Side-chain swaps in a nanobody directed at Desulfuromonas acylphosphatase

The surface covered by the nanobody comprised one face of a helix and the neighbouring strand of an acylphosphatase from Desulfuromonas. All structures and outcomes described here were computed, and none came from an assay.

Target sequence: MNLIRATLRISGRVQGVGYRNFVQQSATSFALTGWARNCTDGDVEVVVEGEEGDIRHLINCCQQGPSRAQVDKVNMSLSAHTGEFGSFSIRY

Starting nanobody: QVQLQESGGGLVQAGGSLRLSCAASGNILGIWGWGWYRQAPGKEREFVASIDDDGGTDYADSVKGRFTISRDNAKNTVYLQMNSLKPEDTAVYYCAVITVVNPARRELQLYWGQGTQVTVSS

Residues are numbered sequentially along each chain, not by an antibody scheme. Initially, W32 of the binder's CDR1 lay among target I4, E52, R56, I59 and L78, while D52 and D53 of CDR2 met target R56. CDR3 ran beside the strand, pairing its backbone with target M76 and L78, and framework residues Y37, F47 and W112 rested on the helix. Every swap was made in the binder and compared with the current lead, at first the starting design.

(1) R106→D, in CDR3, was predicted to make binding no different. Aspartate lost the arginine's packing against target L78 but kept the backbone hydrogen bond to it. Tolerance of a charge reversal suggested that the main chain mattered more here than the charge. The starting design remained the lead.

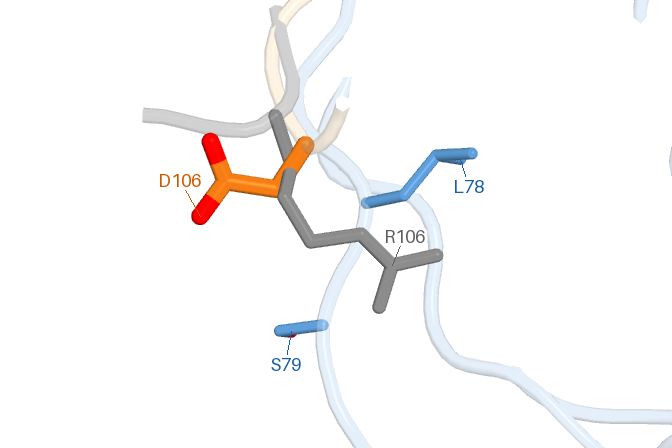
R106→D beside target L78 and S79, with the old side chain in gray, the new one in orange and target residues in blue. These views use one predicted model apiece and draw its polar contacts as dashes; the discussion ignores those that don't recur across predictions.

(2) The D58→S + R106→Y pair compromised predicted affinity for the target. D58, in CDR2, had only grazed target H57, whereas R106 had paired with target L78. The variant could not be placed reliably on the target, so the loss could not be traced to either swap. Neither was kept.

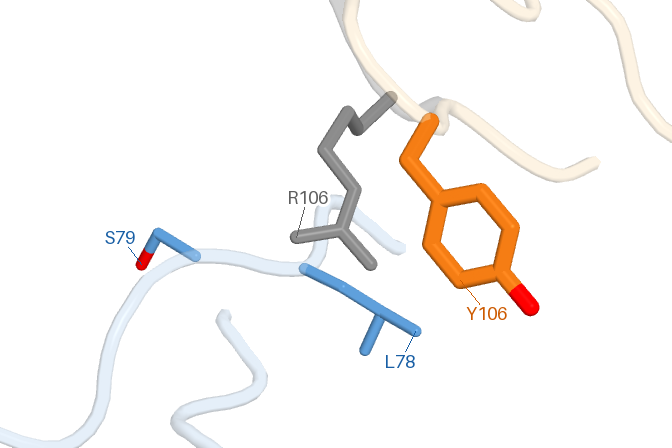
R106→Y near target L78 and S79.

(3) Variant R105→K + E107→R had lower predicted affinity than the current lead and was discarded. These CDR3 residues had made only marginal contact, R105 with target S77 and E107 with M76 and S77. No dependable binding mode emerged, and such light contacts did not explain the decline.

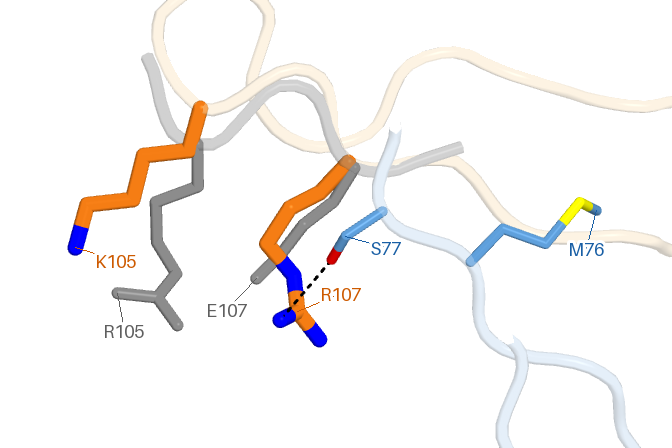
R105→K and E107→R near target M76 and S77.

(4) D52→Q, in CDR2, left predicted binding about the same. Glutamine still lay against target R56 and added a hydrogen bond to it. A neutral amide therefore seemed an adequate neighbour for the arginine, but the new bond brought no evident advantage, and the lead was unchanged.

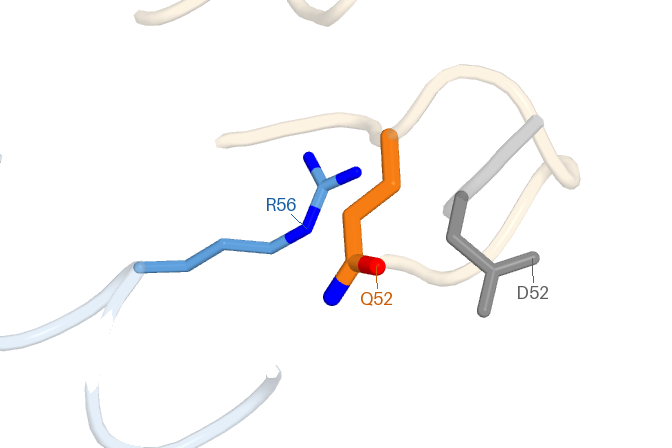
D52→Q beside target R56.

(5) The CDR3 swaps R106→V + L110→F spared predicted affinity. Valine preserved both the backbone bond and the packing with target L78. Phenylalanine retained only Q63 of the target residues that leucine had touched, losing I59 and N60, which suggested that those leucine contacts were dispensable. The pair was not adopted.

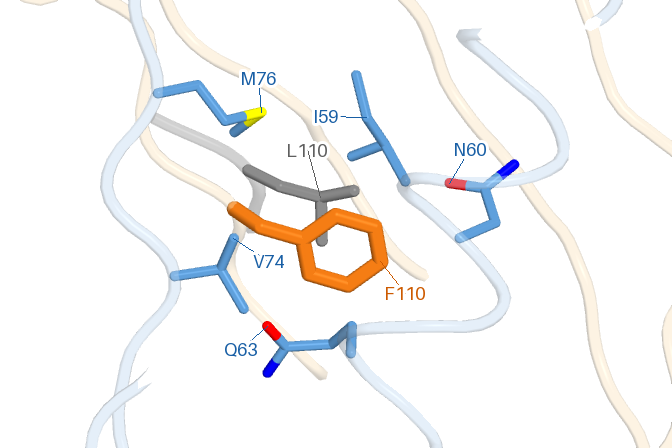
L110→F among target I59, N60, Q63, V74 and M76.

(6) Variant Q109→E, in CDR3, had higher predicted affinity and became the current lead. Glutamine had rested against target K73; glutamate kept that contact and also reached N75, forming a hydrogen bond. That bond, together with a negative charge beside the lysine, probably accounted for the gain. In this lead, binder L110 also showed backbone pairing with target V74.

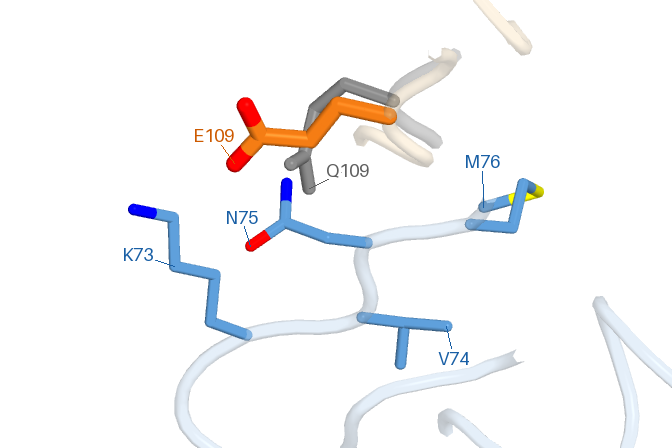
Q109→E beside target K73, V74, N75 and M76.

(7) R106→T + L110→H made no appreciable difference to predicted binding, although the nanobody took a different pose. The backbone partner of position 106 moved from target L78 to M76, and that of position 110 from V74 to D72. Histidine also hydrogen-bonded to target Q63 and the V71 backbone. The loop had apparently slid along the strand to a comparable arrangement, which was not carried forward.

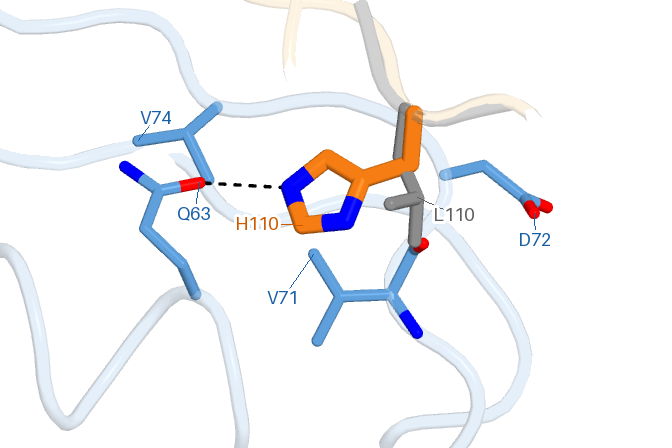
L110→H with target Q63, V71, D72 and V74, the old binder being laid onto the new pose.

(8) The G33→Q swap, in CDR1, reduced predicted affinity and was rejected. Glycine had lain at the fringe of target R56, and glutamine merely brushed R56, N60 and Q63. Meanwhile binder W32 lost target I4 and E52, and binder Y37 traded packing on N60 for contact with Q63. The added side chain may have disturbed its neighbours without gaining a firm hold.

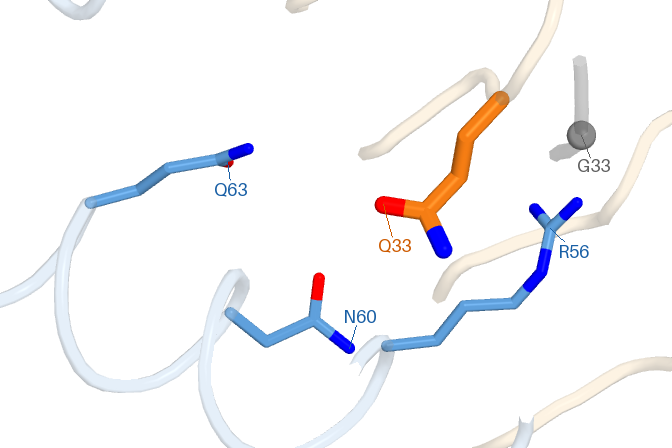
G33→Q near target R56, N60 and Q63.

(9) Variant L110→P had far lower predicted affinity than the current lead and was dropped. Leucine had touched target I59, N60, Q63 and V74 and paired with the V74 backbone; with proline, no trustworthy pose was found. Proline lacks an amide hydrogen and restricts the main chain, so it probably disrupted pairing with the strand.

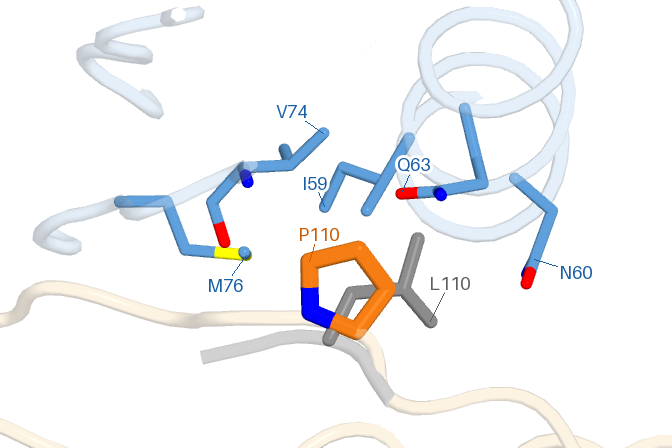
L110→P with target I59, N60, Q63, V74 and M76, the variant being laid onto the earlier design's pose.

(10) D53→W + L110→V made predicted binding weaker. In CDR2, tryptophan lay against target G53 and R56, removing an unfavourable approach to target E52 but also the salt bridge with R56. Valine touched target Q63 and V74 without the backbone bond. The pose shifted, and binder W32 lost its backbone bond to R56. Either swap could have been responsible, and neither was retained.

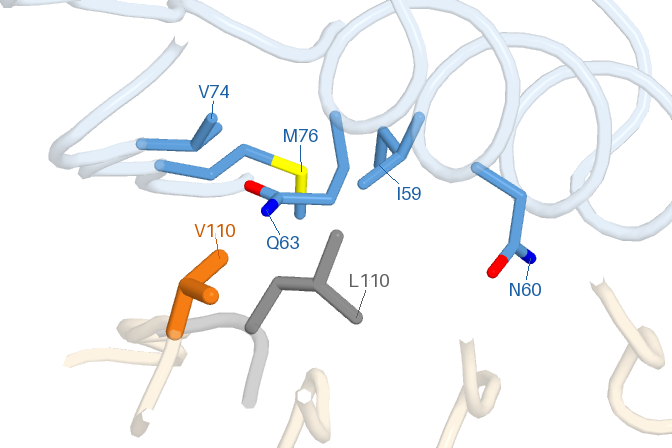
L110→V among target I59, N60, Q63, V74 and M76.

(11) The CDR3 swaps I98→F + L110→G greatly boosted predicted affinity, giving a new lead. Isoleucine had touched only target M76, whereas phenylalanine, in a shifted pose, reached I59, Q63, V74 and M76. Glycine gave up the leucine's packing but kept the V74 backbone pairing and added a backbone hydrogen bond to target K73. The ring plausibly filled space vacated by leucine between helix and strand, although neither swap was tested alone.

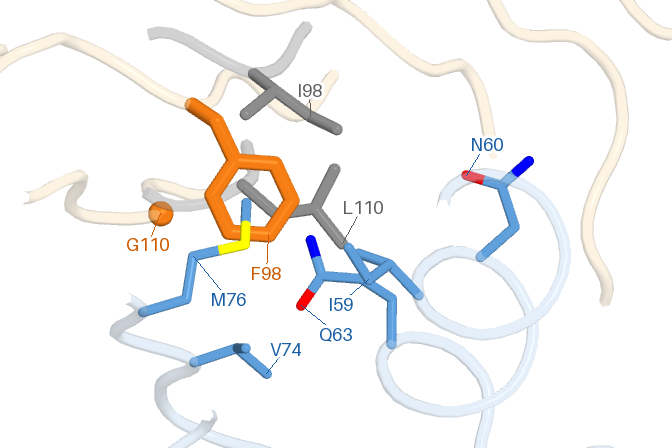
I98→F and L110→G among target I59, N60, Q63, V74 and M76.

(12) Variant R106→G had far lower predicted affinity than the current lead and was set aside. The backbone bond to target L78 survived, but the packing against it did not. Aspartate had lost the same packing without penalty in the starting design, so the contacts alone did not explain the result. Glycine may have left the loop too flexible.

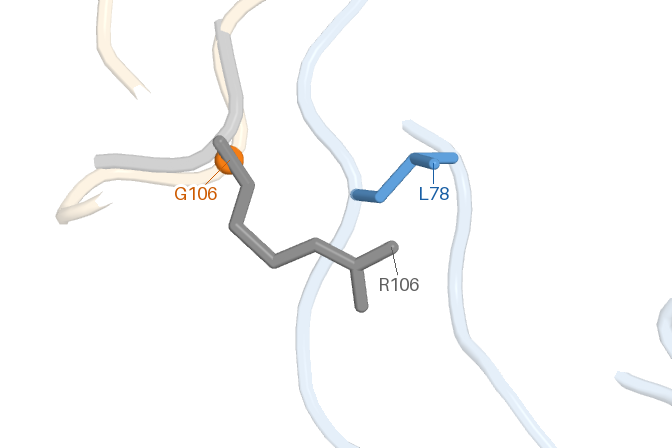
R106→G beside target L78.

(13) D54→G, in CDR2, made predicted binding stronger and was carried forward. Neither residue touched the target consistently. Elsewhere, binder E44 gained a hydrogen bond to the target S67 backbone, and binder D52 lost a salt bridge with target R56. These changes offered no clear explanation, though glycine may have eased the turn or relieved charge crowding in an aspartate-rich loop.

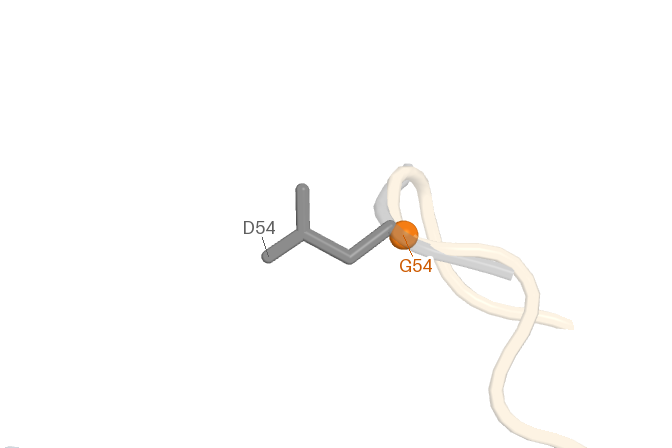
D54→G, with no target residue close enough to be drawn.

(14) The D58→N + L108→F pair spared predicted affinity and did not displace the lead. In CDR2, asparagine touched target H57 without the aspartate's hydrogen bond. In CDR3, phenylalanine reproduced the leucine's packing against target M76 and L78 and its backbone bond to M76. This nonpolar patch appeared to accept either hydrophobic side chain.

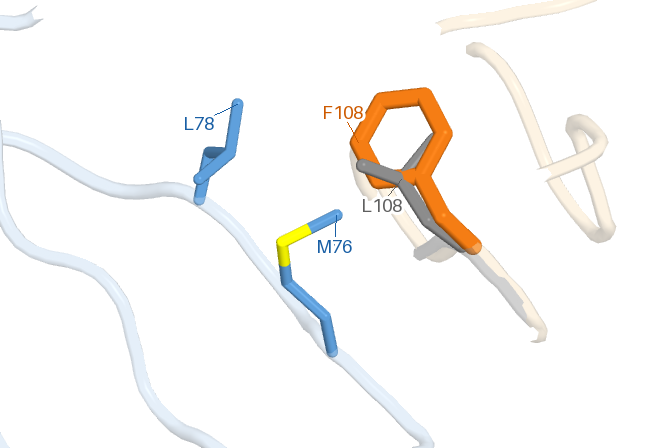
L108→F beside target M76 and L78.

(15) Variant G33→N + D52→N had lower predicted affinity than the current lead and was not kept. N33 only skimmed target R56 and N60, and N52 lay against R56 as aspartate had. Earlier results with glutamine at each position made the loss of glycine the likelier cause, but this variant could not separate the two.

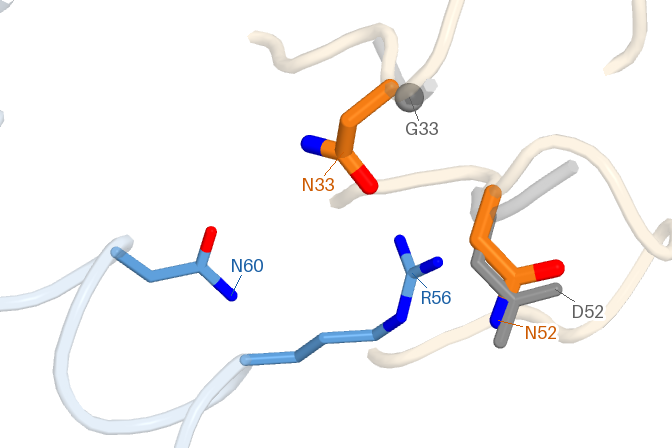
G33→N and D52→N near target R56 and N60.

(16) D52→E made predicted binding weaker, and aspartate was retained. Glutamate kept the contact with target R56 and added a salt bridge, so the contacts did not account for the loss. Length alone was an unlikely cause, since glutamine had been tolerated in the starting design. As in that variant, an extra polar bond to R56 conferred no net benefit.

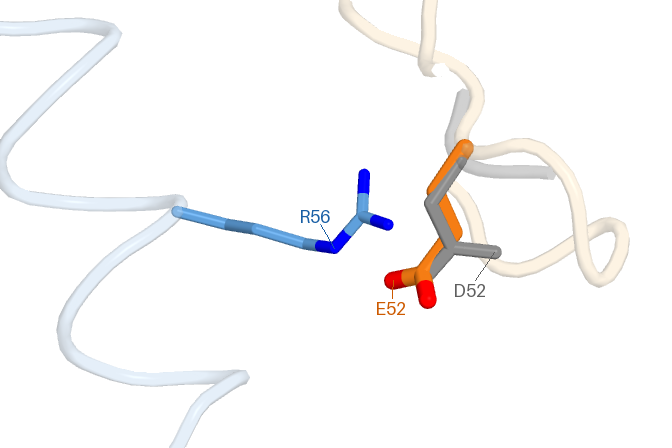
D52→E beside target R56.

(17) The G33→R + Y111→H pair severely compromised predicted affinity and was discarded. G33 had been just within reach of target R56, as had CDR3 residue Y111 of target K73, and the variant yielded no credible pose. A bulky cation beside R56 could have caused crowding and repulsion, consistent with the other swaps at position 33, though a contribution from histidine was not excluded.

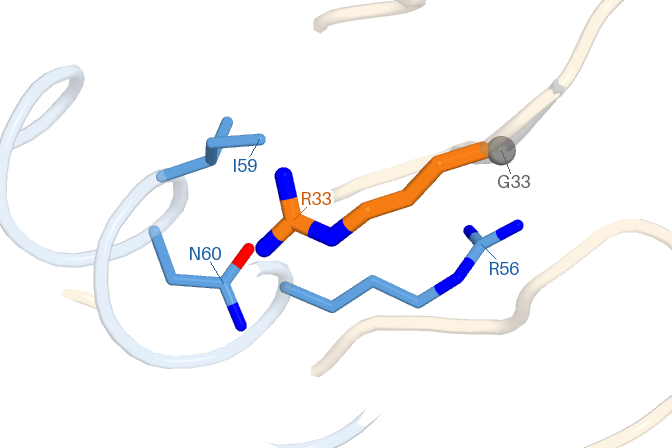
G33→R with target R56, I59 and N60, the variant being laid onto the earlier design's pose.

(18) Variant W32→T, in CDR1, had far lower predicted affinity than the current lead, which was retained. Tryptophan had spanned target R56, I59, M76 and L78 and made a backbone hydrogen bond to R56. With threonine, the placement of the binder became uncertain. The small polar side chain presumably could not cover this largely hydrophobic surface.

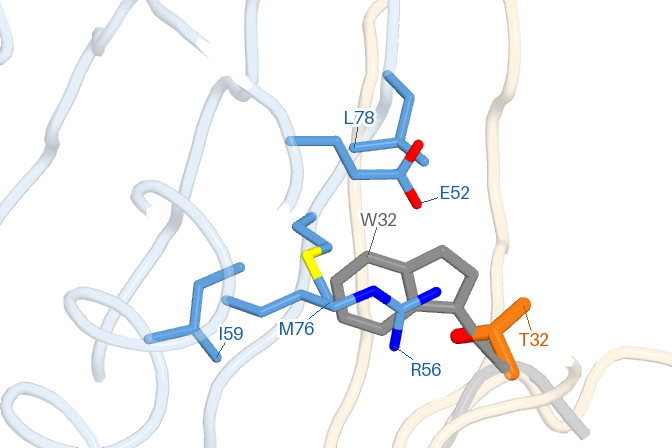
W32→T with target E52, R56, I59, M76 and L78, the variant being laid onto the earlier design's pose.

The best design overall was the lead established by variant 13, carrying D54→G + I98→F + Q109→E + L110→G. It was predicted to bind far more strongly than the starting nanobody, and its interface was modelled with confidence.

Final nanobody: QVQLQESGGGLVQAGGSLRLSCAASGNILGIWGWGWYRQAPGKEREFVASIDDGGGTDYADSVKGRFTISRDNAKNTVYLQMNSLKPEDTAVYYCAVFTVVNPARRELEGYWGQGTQVTVSS

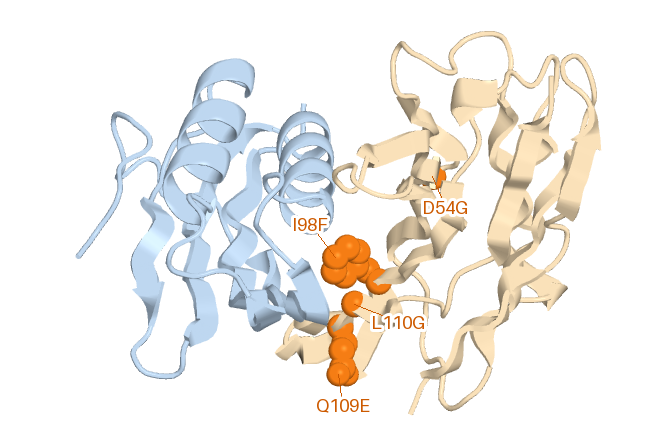
The final complex, with the target in pale blue, the binder in pale orange and side chains that differ from the start as orange spheres.

Taken together, the predictions favoured aromatic coverage of the surface between the target's helix and strand. Binder W32 covered target I59, M76 and L78, and F98, accompanied by glycine at 110, covered I59, Q63, V74 and M76. Along the strand, they favoured backbone pairing from binder positions 106, 108 and 110 to target L78, M76 and V74. Position 108 accepted leucine or phenylalanine, and position 106 tolerated several side chains. Glutamate was preferred to glutamine at 109, where it formed a salt bridge with target K73 in the final model, and glycine was preferred to aspartate at 54.

On the helix, binder D53 retained its salt bridge with target R56, and Y37, F47 and W112 lay over target N60, Q63 and Q64, although none of these was tested in isolation. The predictions argued against shrinking binder W32, adding a side chain at 33, or placing glutamate at 52, glycine at 106 or proline at 110. Additional polar bonds were not in themselves a dependable route to higher predicted affinity.